Substitutions in an antibody Fv against a winged helix-turn-helix regulator

The target is a winged helix-turn-helix transcriptional regulator from Segatella copri: MNHDETCKEIVTPNEQIPIGDNQQEIINFIVNSGKTDLKSISKATGLKVSRTRDYLEMLVDKGLIEVDGEYNKKIFKIKEIPNI

The starting Fv, numbered sequentially along each chain: VH: QVQLTESGPGLVAPSQSLSITCTVSGFSLDNPYFHWVRQPPGKGLEWLVVIDLYEEESYNSALKSRLSISKDNSKSQVFLKMNSLQTDDTAMYYCARTLGKTYWGQGTTLTVSS VL: DIELTQSPATLSVTPGDSVSLSCRASQSIDQFLHWYQQKSHESPRLLIKYESTKESGIPSRFSGSGSGTDFTLSINSVETEDFGMYFCQQKDDGSRTFGGGTKLEIK

Predicted complex (target, then binder):
């Protein structure tokens, strides 16, 4: 189920889910790239791989992104919101 | 329903090694993080190790030389091994699963005593 | 590793009181701070993740705040089932550490 334009509008930071600059940069990259992986996010943001992983775990737990795929091919994407 | 159950030897002599198993049911081992945490009697929580969704391991730096974590996806099991046990390793040992909702096992007691 | 200092060590209150528990990190940990509750003879229970995000099923009277080095768990109108131990936990670059805990006890 893909609602590309609607999902992108919902992911922008708002006052209900506070996020910092690094989190916003990661979200922006995922929005612009679609499905992407840890290495690509680390490269694009300039964060260390280990720190990028920490942020991705946080964003998944906050419900802003989701992780899919097999353990050595994990991909990250913006969490879809069914009723927009 | 998600359930984590620890099992181990209960009583071990000093200088011996510990092997504890966490048996996981109700979800796949692929996406979550698995942790081992211990709690000495009457004391606080001490994190030991995590294995992440990429199967990379991170250890408590003070205990790193004595610890290892592994998992067997086909058996839905996560393992803790700890060498060179001392009496102050006596504790309740928990496994926990994170990323998404967090679940903890009930814990298993290890006593290190001669 | 990063040290977490929890204060007070013990907090004695009457049900209905509102309370705040403090966790201070030895260096900045951004938002990578979690709060756990542990009742007597039970496994730990995650309350708050990443400073202020409530775990599903956690009552609305619990909230988290702070950032960087100073973090607070607030309980608005303590209930009898809230008595027990509270631990903060940090995550920084793969490392994890628990604070020493605060005991919330009935006055």
């Amino acid at each position: 189920m893909n609602h590309d334009e609607t999902c992108k509008e919902i992911v922008t930071p708002n006052e209900q889910i506070p996020i910092g600059d690094n989190q916003q940069e990661i979200i922006n990259f995922i929005v612009n790239s679609g499905k992407t992986d840890l290495k690509s996010i680390s490269k694009a943001t300039g964060l260390k791989v280990s720190r990028t992983r920490d942020y991705l775990e946080m964003l998944v737990d906050k419900g802003l992104i989701e992780v899919d795929g097999e353990y050595n091919k994990k991909i990250f994407k913006i969490k879809e919101i069914p009723n927009i | 329903q998600v359930q984590l159950t620890e099992s181990g030897p209960g009583l071990v002599a000093p200088s011996q090694s510990l092997s504890i198993t966490c048996t996981v049911s109700g979800f796949s081992l692929d996406n979550p993080y698995f942790h081992w945490v211990r709690q000495p009697p009457g004391k606080g929580l001490e994190w030991l190790v995590v294995i992440d969704l990429y199967e990379e391991e991170s250890y408590n730096s003070a205990l790193k030389s004595r610890l290892s974590i592994s998992k067997d996806n086909s058996k839905s099991q996560v393992f803790l091994k700890m060498n060179s046990l001392q009496t102050d390793d006596t504790a309740m040992y928990y496994c926990a699963r994170t990323l998404g909702k967090t679940y903890w096992g009930q814990g298993t007691t290890l006593t290190v005593s001669s | 590793d990063i040290e977490l200092t929890q204060s007070p060590a013990t907090l004695s209150v009457t049900p209905g009181d509102s309370v705040s528990l403090s966790c201070r990190a030895s260096q900045s940990i951004d938002q990578f701070l979690h709060w756990y509750q542990q009742k007597s003879h039970e496994s730990p229970r995650l309350l708050i993740k990443y400073e202020s995000t409530k775990e599903s099923g956690i009552p609305s009277r619990f909230s988290g705040s702070g950032s960087g080095t100073d973090f607070t768990l607030s309980i608005n109108s303590v209930e009898t089932e809230d008595f027990g131990m509270y631990f903060c936990q940090q995550k920084d670059d793969g490392s994890r550490t628990f604070g020493g805990g605060t005991k919330l006890e009935i006055k």

Every structure and effect here comes from computational prediction, not measurement.

Q: Heavy Y54, in CDR-H2, packs against target L38, R53 and K74. Would Y to M at position 54 count as affinity maturation?

A: Yes, predicted affinity rises. M54 keeps those neighbors and adds target F76, perhaps because a flexible hydrophobic chain fits here better than a rigid ring. This mutant becomes the parent sequence.

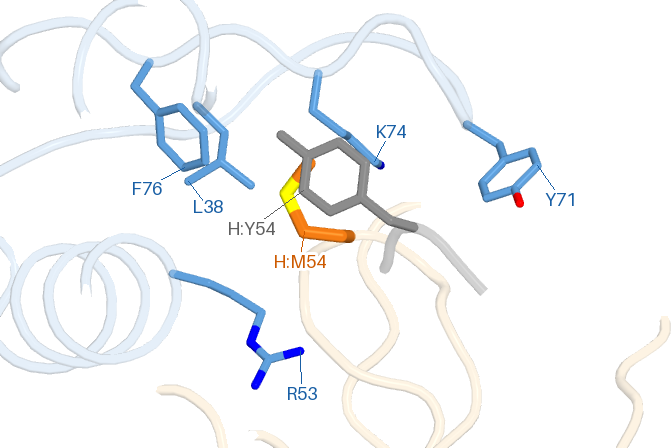
Heavy Y to M at position 54 near target L38, R53, K74 and F76, with the old side chain gray, the new orange and the target blue. Only one of the repeated predictions is pictured each time, with dashes for its possible hydrogen bonds; the text goes by what most predictions agree on, which may be fewer bonds.

Q: Heavy L99 contacts target V60 and D61, and light F32 covers target R51, D54, Y55 and M58. Light D93 bonds to target S50, R53 and D54, and light R96 to target E57. Given heavy L to S at position 99, with light F to R at 32, D to N at 93 and R to I at 96, which way would binding move?

A: Downward, the prediction says. Light R32 loses the packing and approaches the like-charged target R51, light I96 drops the salt bridge, and heavy S99 only grazes the surface. Any of these could contribute.

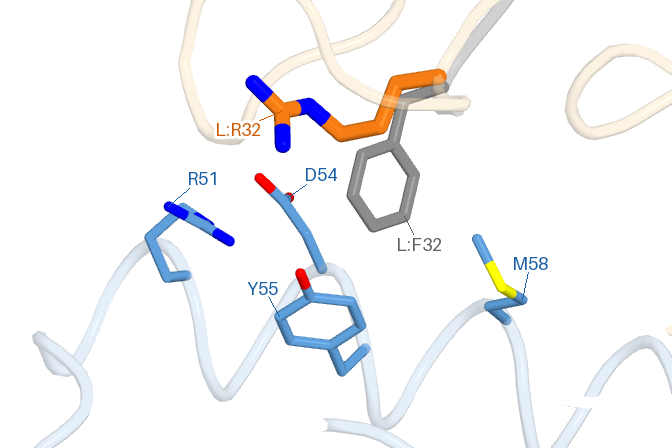
Light F to R at position 32, with target R51, D54, Y55 and M58.

Q: Light T53 grazes target K62, while light D92 pairs with target R51 but lies near the acidic D54. Does light T to E at position 53, D to F at 92 and D to N at 93, with heavy L to R at 99, make a weaker binder?

A: No, a stronger one is predicted. Light E53 forms a salt bridge with target K62, light F92 packs on target R51, and light N93 keeps hydrogen bonds to target S50 and D54. Heavy R99 rests on target V60. Less negative charge near target D54 may help, though no substitution is isolated. All four enter the parent sequence.

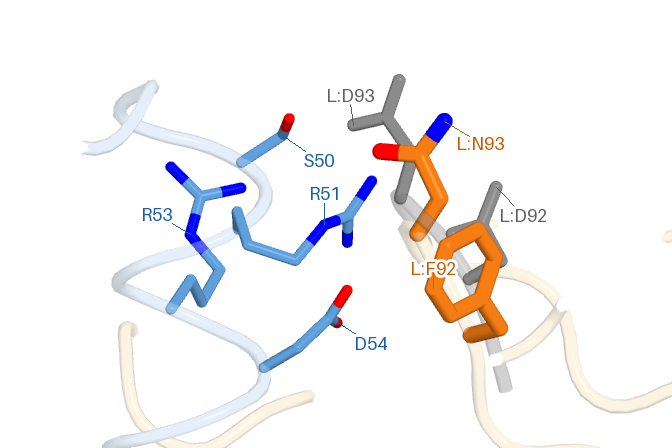
Light D to F at position 92 and D to N at 93, with target S50, R51, R53 and D54.

Q: Light G94, in CDR-L3, just brushes target D54. Should I worry that G to K at position 94 might wreck binding?

A: No, it seems to leave predicted binding alone. The lysine lands near the like-charged target R53 and light N93 loses its bond to target S50, apparently at little cost. The parent sequence stays.

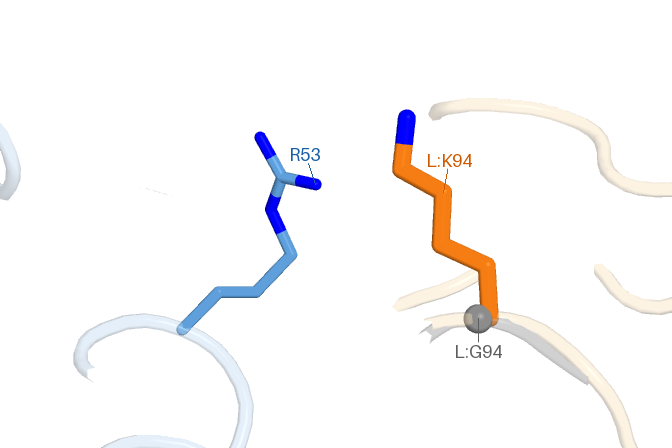
Light G to K at position 94, with target R53.

Q: Heavy D52 skims target R53, and the heavy G100 backbone bonds to target D61. What do D to N at position 52 and G to I at 100 do to binding?

A: Nothing notable; modelled binding holds steady. Both contacts persist, and a backbone hydrogen bond need not depend on the side chain.

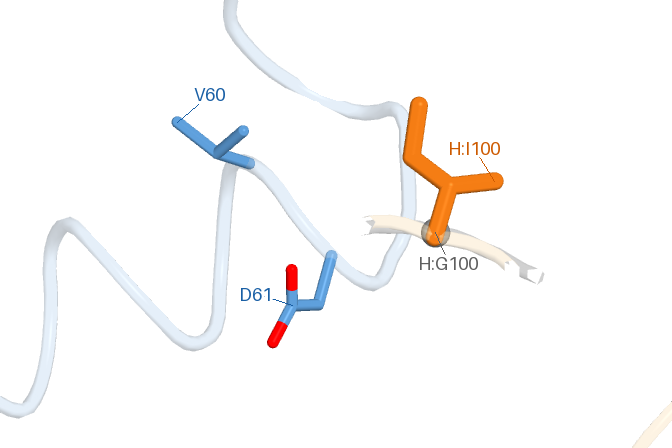
Heavy G to I at position 100, with target V60 and D61.

Q: Heavy M54 sits among target L38, R53, K74 and F76, and light F32 against target D54, Y55 and M58. Before I order heavy M to Y at position 54 with light F to V at 32, is it better or worse than the parent sequence?

A: Far worse; predicted binding drops sharply. Heavy Y54 misses target L38, and heavy E55 loses its salt bridge to target K74. Light V32 scarcely reaches target M58. Undoing the earlier methionine gain and shrinking light 32 probably both hurt.

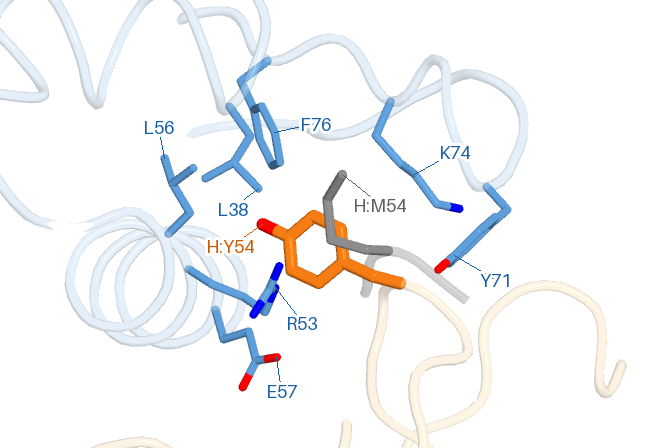
Heavy M to Y at position 54, with target L38, R53, Y71, K74 and F76.

Q: Heavy D30 and G100 make backbone hydrogen bonds to target K74 and D61, respectively. Would D to N at position 30 and G to F at 100 mature affinity?

A: No, computed affinity stays flat. Both bonds survive, and the new ring adds packing on target K62 and G63 without evident reward.

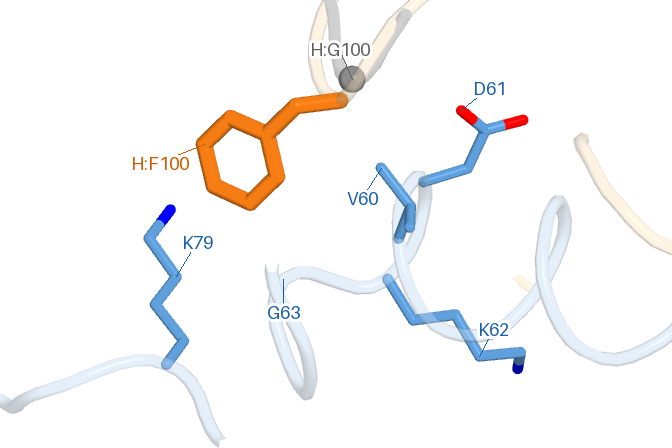
Heavy G to F at position 100, with target D61, K62 and G63.

Q: Light F32 lies on target D54, Y55 and M58. If the parent sequence acquired F to W at light position 32, along with heavy D to N at 30, where would binding go?

A: Probably nowhere, by prediction. Tryptophan covers the same residues, suggesting that another large ring serves equally well.

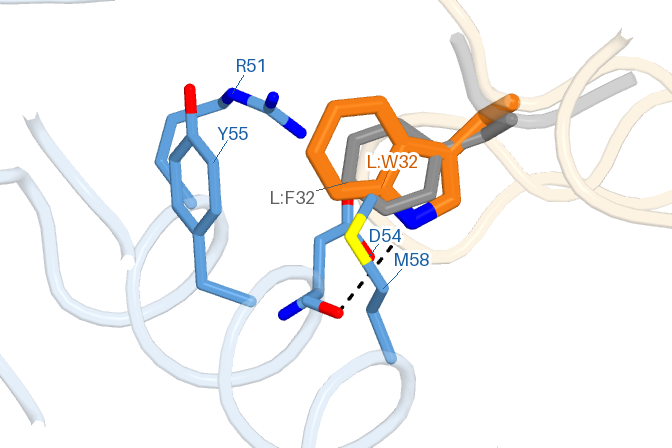
Light F to W at position 32, with target D54, Y55 and M58.

Q: Heavy Y33 lightly contacts target E57, and heavy R99 packs on target V60. Do Y to L at position 33 and R to I at 99 weaken the binder?

A: No, predicted binding is essentially unchanged. Heavy L33 packs on target E57, and heavy I99 on target V60 and D61, so a positive charge at 99 looks dispensable.

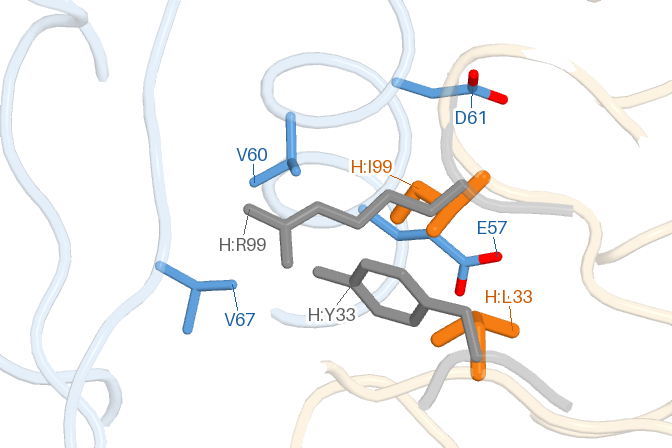
Heavy Y to L at position 33 and R to I at 99, with target E57, V60 and D61.

Q: Heavy E55 packs on target Y71 and pairs with target K74. Heavy R99 meets target V60, while heavy G100 and, faintly, light framework K49 meet target D61. Should I worry about heavy E to K at position 55, R to F at 99 and G to K at 100, plus light K to R at 49?

A: Yes, binding is predicted to worsen. Heavy K55 loses steady contact, and heavy K100 nears target K79. Lysines facing target lysines plausibly outweigh the added packing of heavy F99 and a salt bridge from light R49 to target D61.

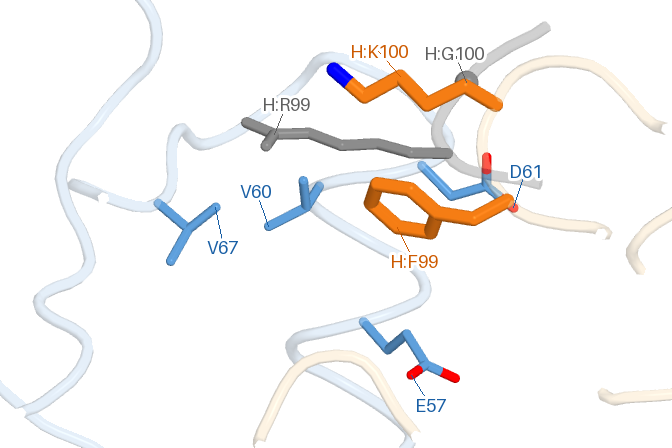
Heavy R to F at position 99 and G to K at 100, with target E57, V60 and D61.

Q: Light F32 and F92 pack around target Y55 and R51, while light E53 and K91 pair with target K62 and D61. What do F to M at position 32, E to D at 53, K to R at 91 and F to I at 92 do to binding?

A: Little; predicted binding holds. Light R91 switches to target E57 and the other three keep their partners, probably because each preserves its charge or hydrophobic character.

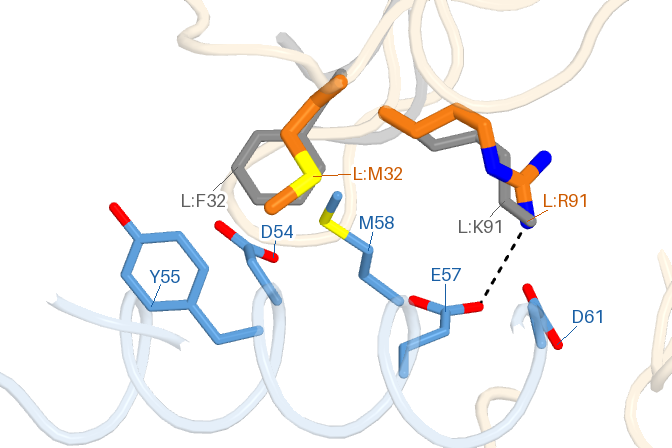
Light F to M at position 32 and K to R at 91, with target D54, Y55, E57, M58 and D61.

Q: Heavy L53 packs on target L56, E57 and F76. Light Y50 packs on target M58 and D61 and hydrogen-bonds to the latter. Is a mutant with heavy L to D at position 53 and light Y to F at 50 a better or worse one to order?

A: Much worse, with a steep fall in predicted binding. The Fv shifts on the target. Heavy D53 leaves its hydrophobic neighbors to pair with target R53, and light F50 lacks the hydroxyl that bonded to target D61. Either loss could be responsible.

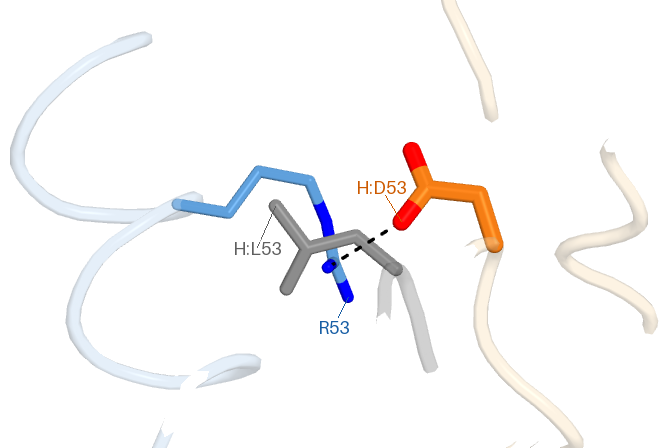
Heavy L to D at position 53, with target R53 and the old binder laid onto the new pose.

Q: Heavy N31 skims target V67 to G69 and K74, and heavy M54 fills the space by target L38 and F76. Light Q31 packs on target M58, and light E53 pairs with target K62. Would heavy N to G at position 31 and M to G at 54, with light Q to L at 31 and E to T at 53, mature affinity?

A: No, they severely erode predicted affinity. The glycines make almost no contact, light L31 touches only lightly, and light T53 trades a salt bridge for a hydrogen bond. Losing the methionine's packing is a likely contributor.

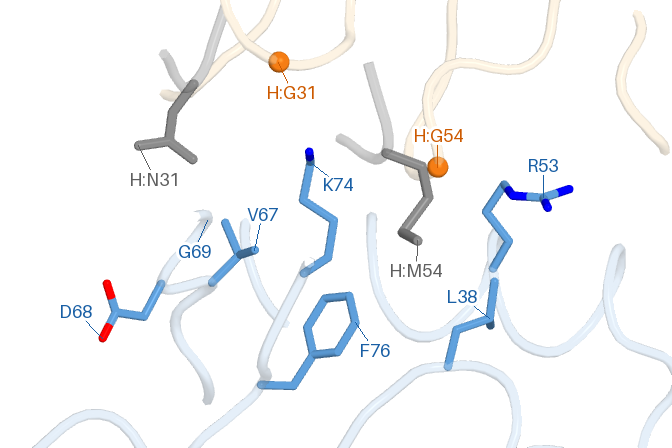
Heavy N to G at position 31 and M to G at 54, with target L38, R53, V67, K74 and F76.

Q: Light D30 hydrogen-bonds to target Y55, and light K91 pairs with target D61. With D to E at position 30 and K to R at 91, which way would binding move?

A: Upward, in the prediction. Light E30 keeps the hydrogen bond, packs on target Y55 and forms a salt bridge with target R51, while light R91 merely brushes target D54. The longer reach of glutamate is the likelier cause, though it is not tested alone. Both join the parent sequence.

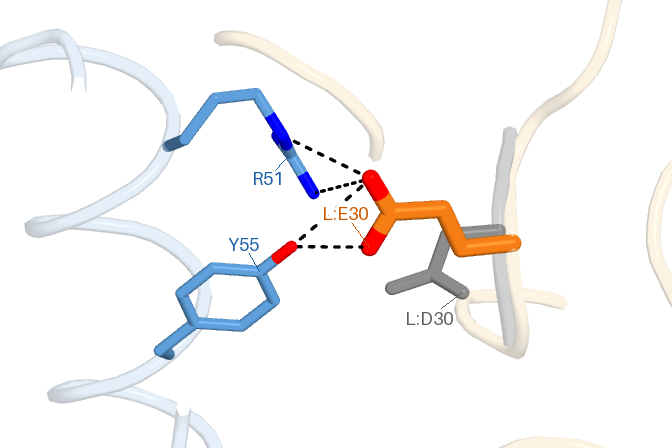
Light D to E at position 30, with target R51 and Y55.

Q: Heavy P32, in CDR-H1, has no steady target contact. Does P to D at position 32 make a weaker binder?

A: No, modelled binding is about the same. The aspartate also stays clear, and hydrogen bonds from heavy Y33 and G100 lapse without apparent cost.

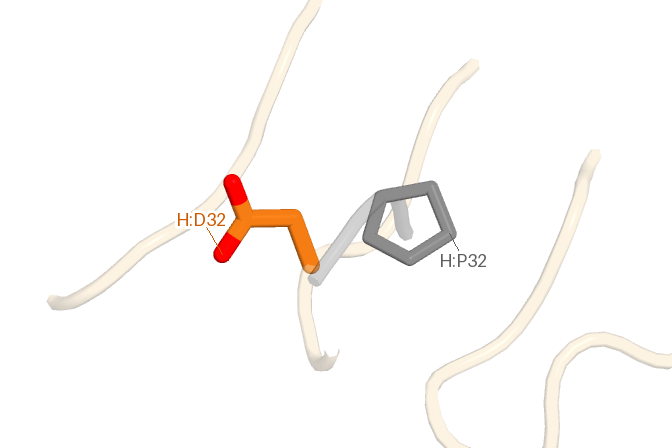
Heavy P to D at position 32, with no target residue close enough to draw.

Q: Heavy T102, in CDR-H3, also lacks steady contact. Should I fear that T to S at position 102 might wreck binding?

A: No, predicted binding appears undisturbed, presumably because serine is similar and stays off the interface too.

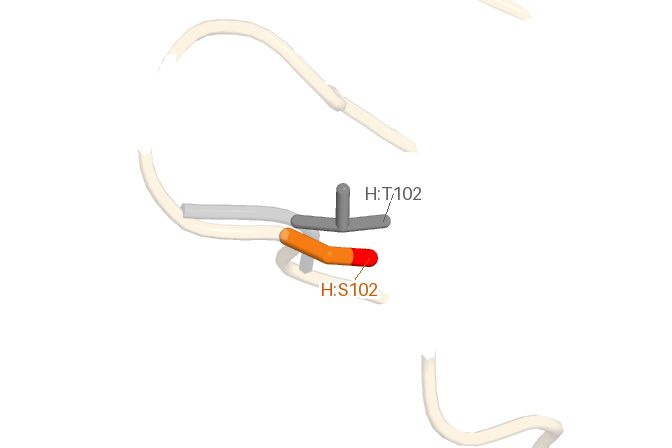
Heavy T to S at position 102, with no target residue close enough to draw.

The best design carries heavy M54 and R99 with light E30, E53, R91, F92 and N93, and is predicted to bind far better than the start: VH: QVQLTESGPGLVAPSQSLSITCTVSGFSLDNPYFHWVRQPPGKGLEWLVVIDLMEEESYNSALKSRLSISKDNSKSQVFLKMNSLQTDDTAMYYCARTRGKTYWGQGTTLTVSS VL: DIELTQSPATLSVTPGDSVSLSCRASQSIEQFLHWYQQKSHESPRLLIKYESEKESGIPSRFSGSGSGTDFTLSINSVETEDFGMYFCQQRFNGSRTFGGGTKLEIK

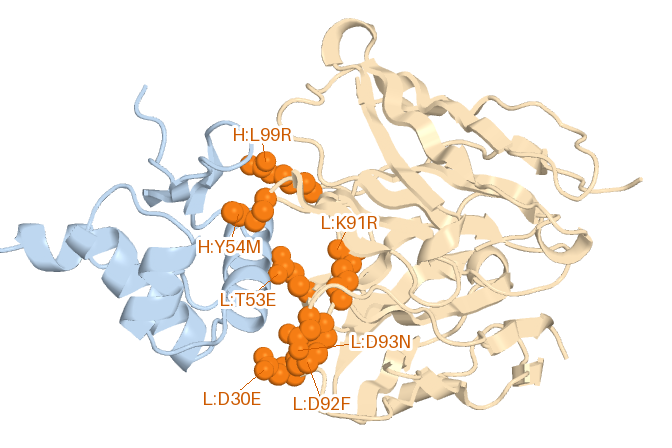
The final complex, target pale blue and binder pale orange, with side chains that differ from the start as orange spheres.

The predictions favor hydrophobic packing near target L38 and F76, with methionine at heavy 54 and leucine at heavy 53. They favor a large hydrophobic side chain (F, W or M) at light 32 against target Y55 and M58, and tyrosine at light 50 to bond with target D61. Acids at light 30, light 53 and heavy 55 suit target R51, K62 and K74, while light R96 complements target E57. Beside target R51 and D54, the preferred design has a hydrophobic light 92 and a neutral, polar light 93. Heavy 99 and 100 tolerate some variety.

Mutants predicted to bind worse shrink or charge the packing residues, or replace an acid facing a target lysine with a base. Those substitutions come in groups, so their individual costs remain uncertain.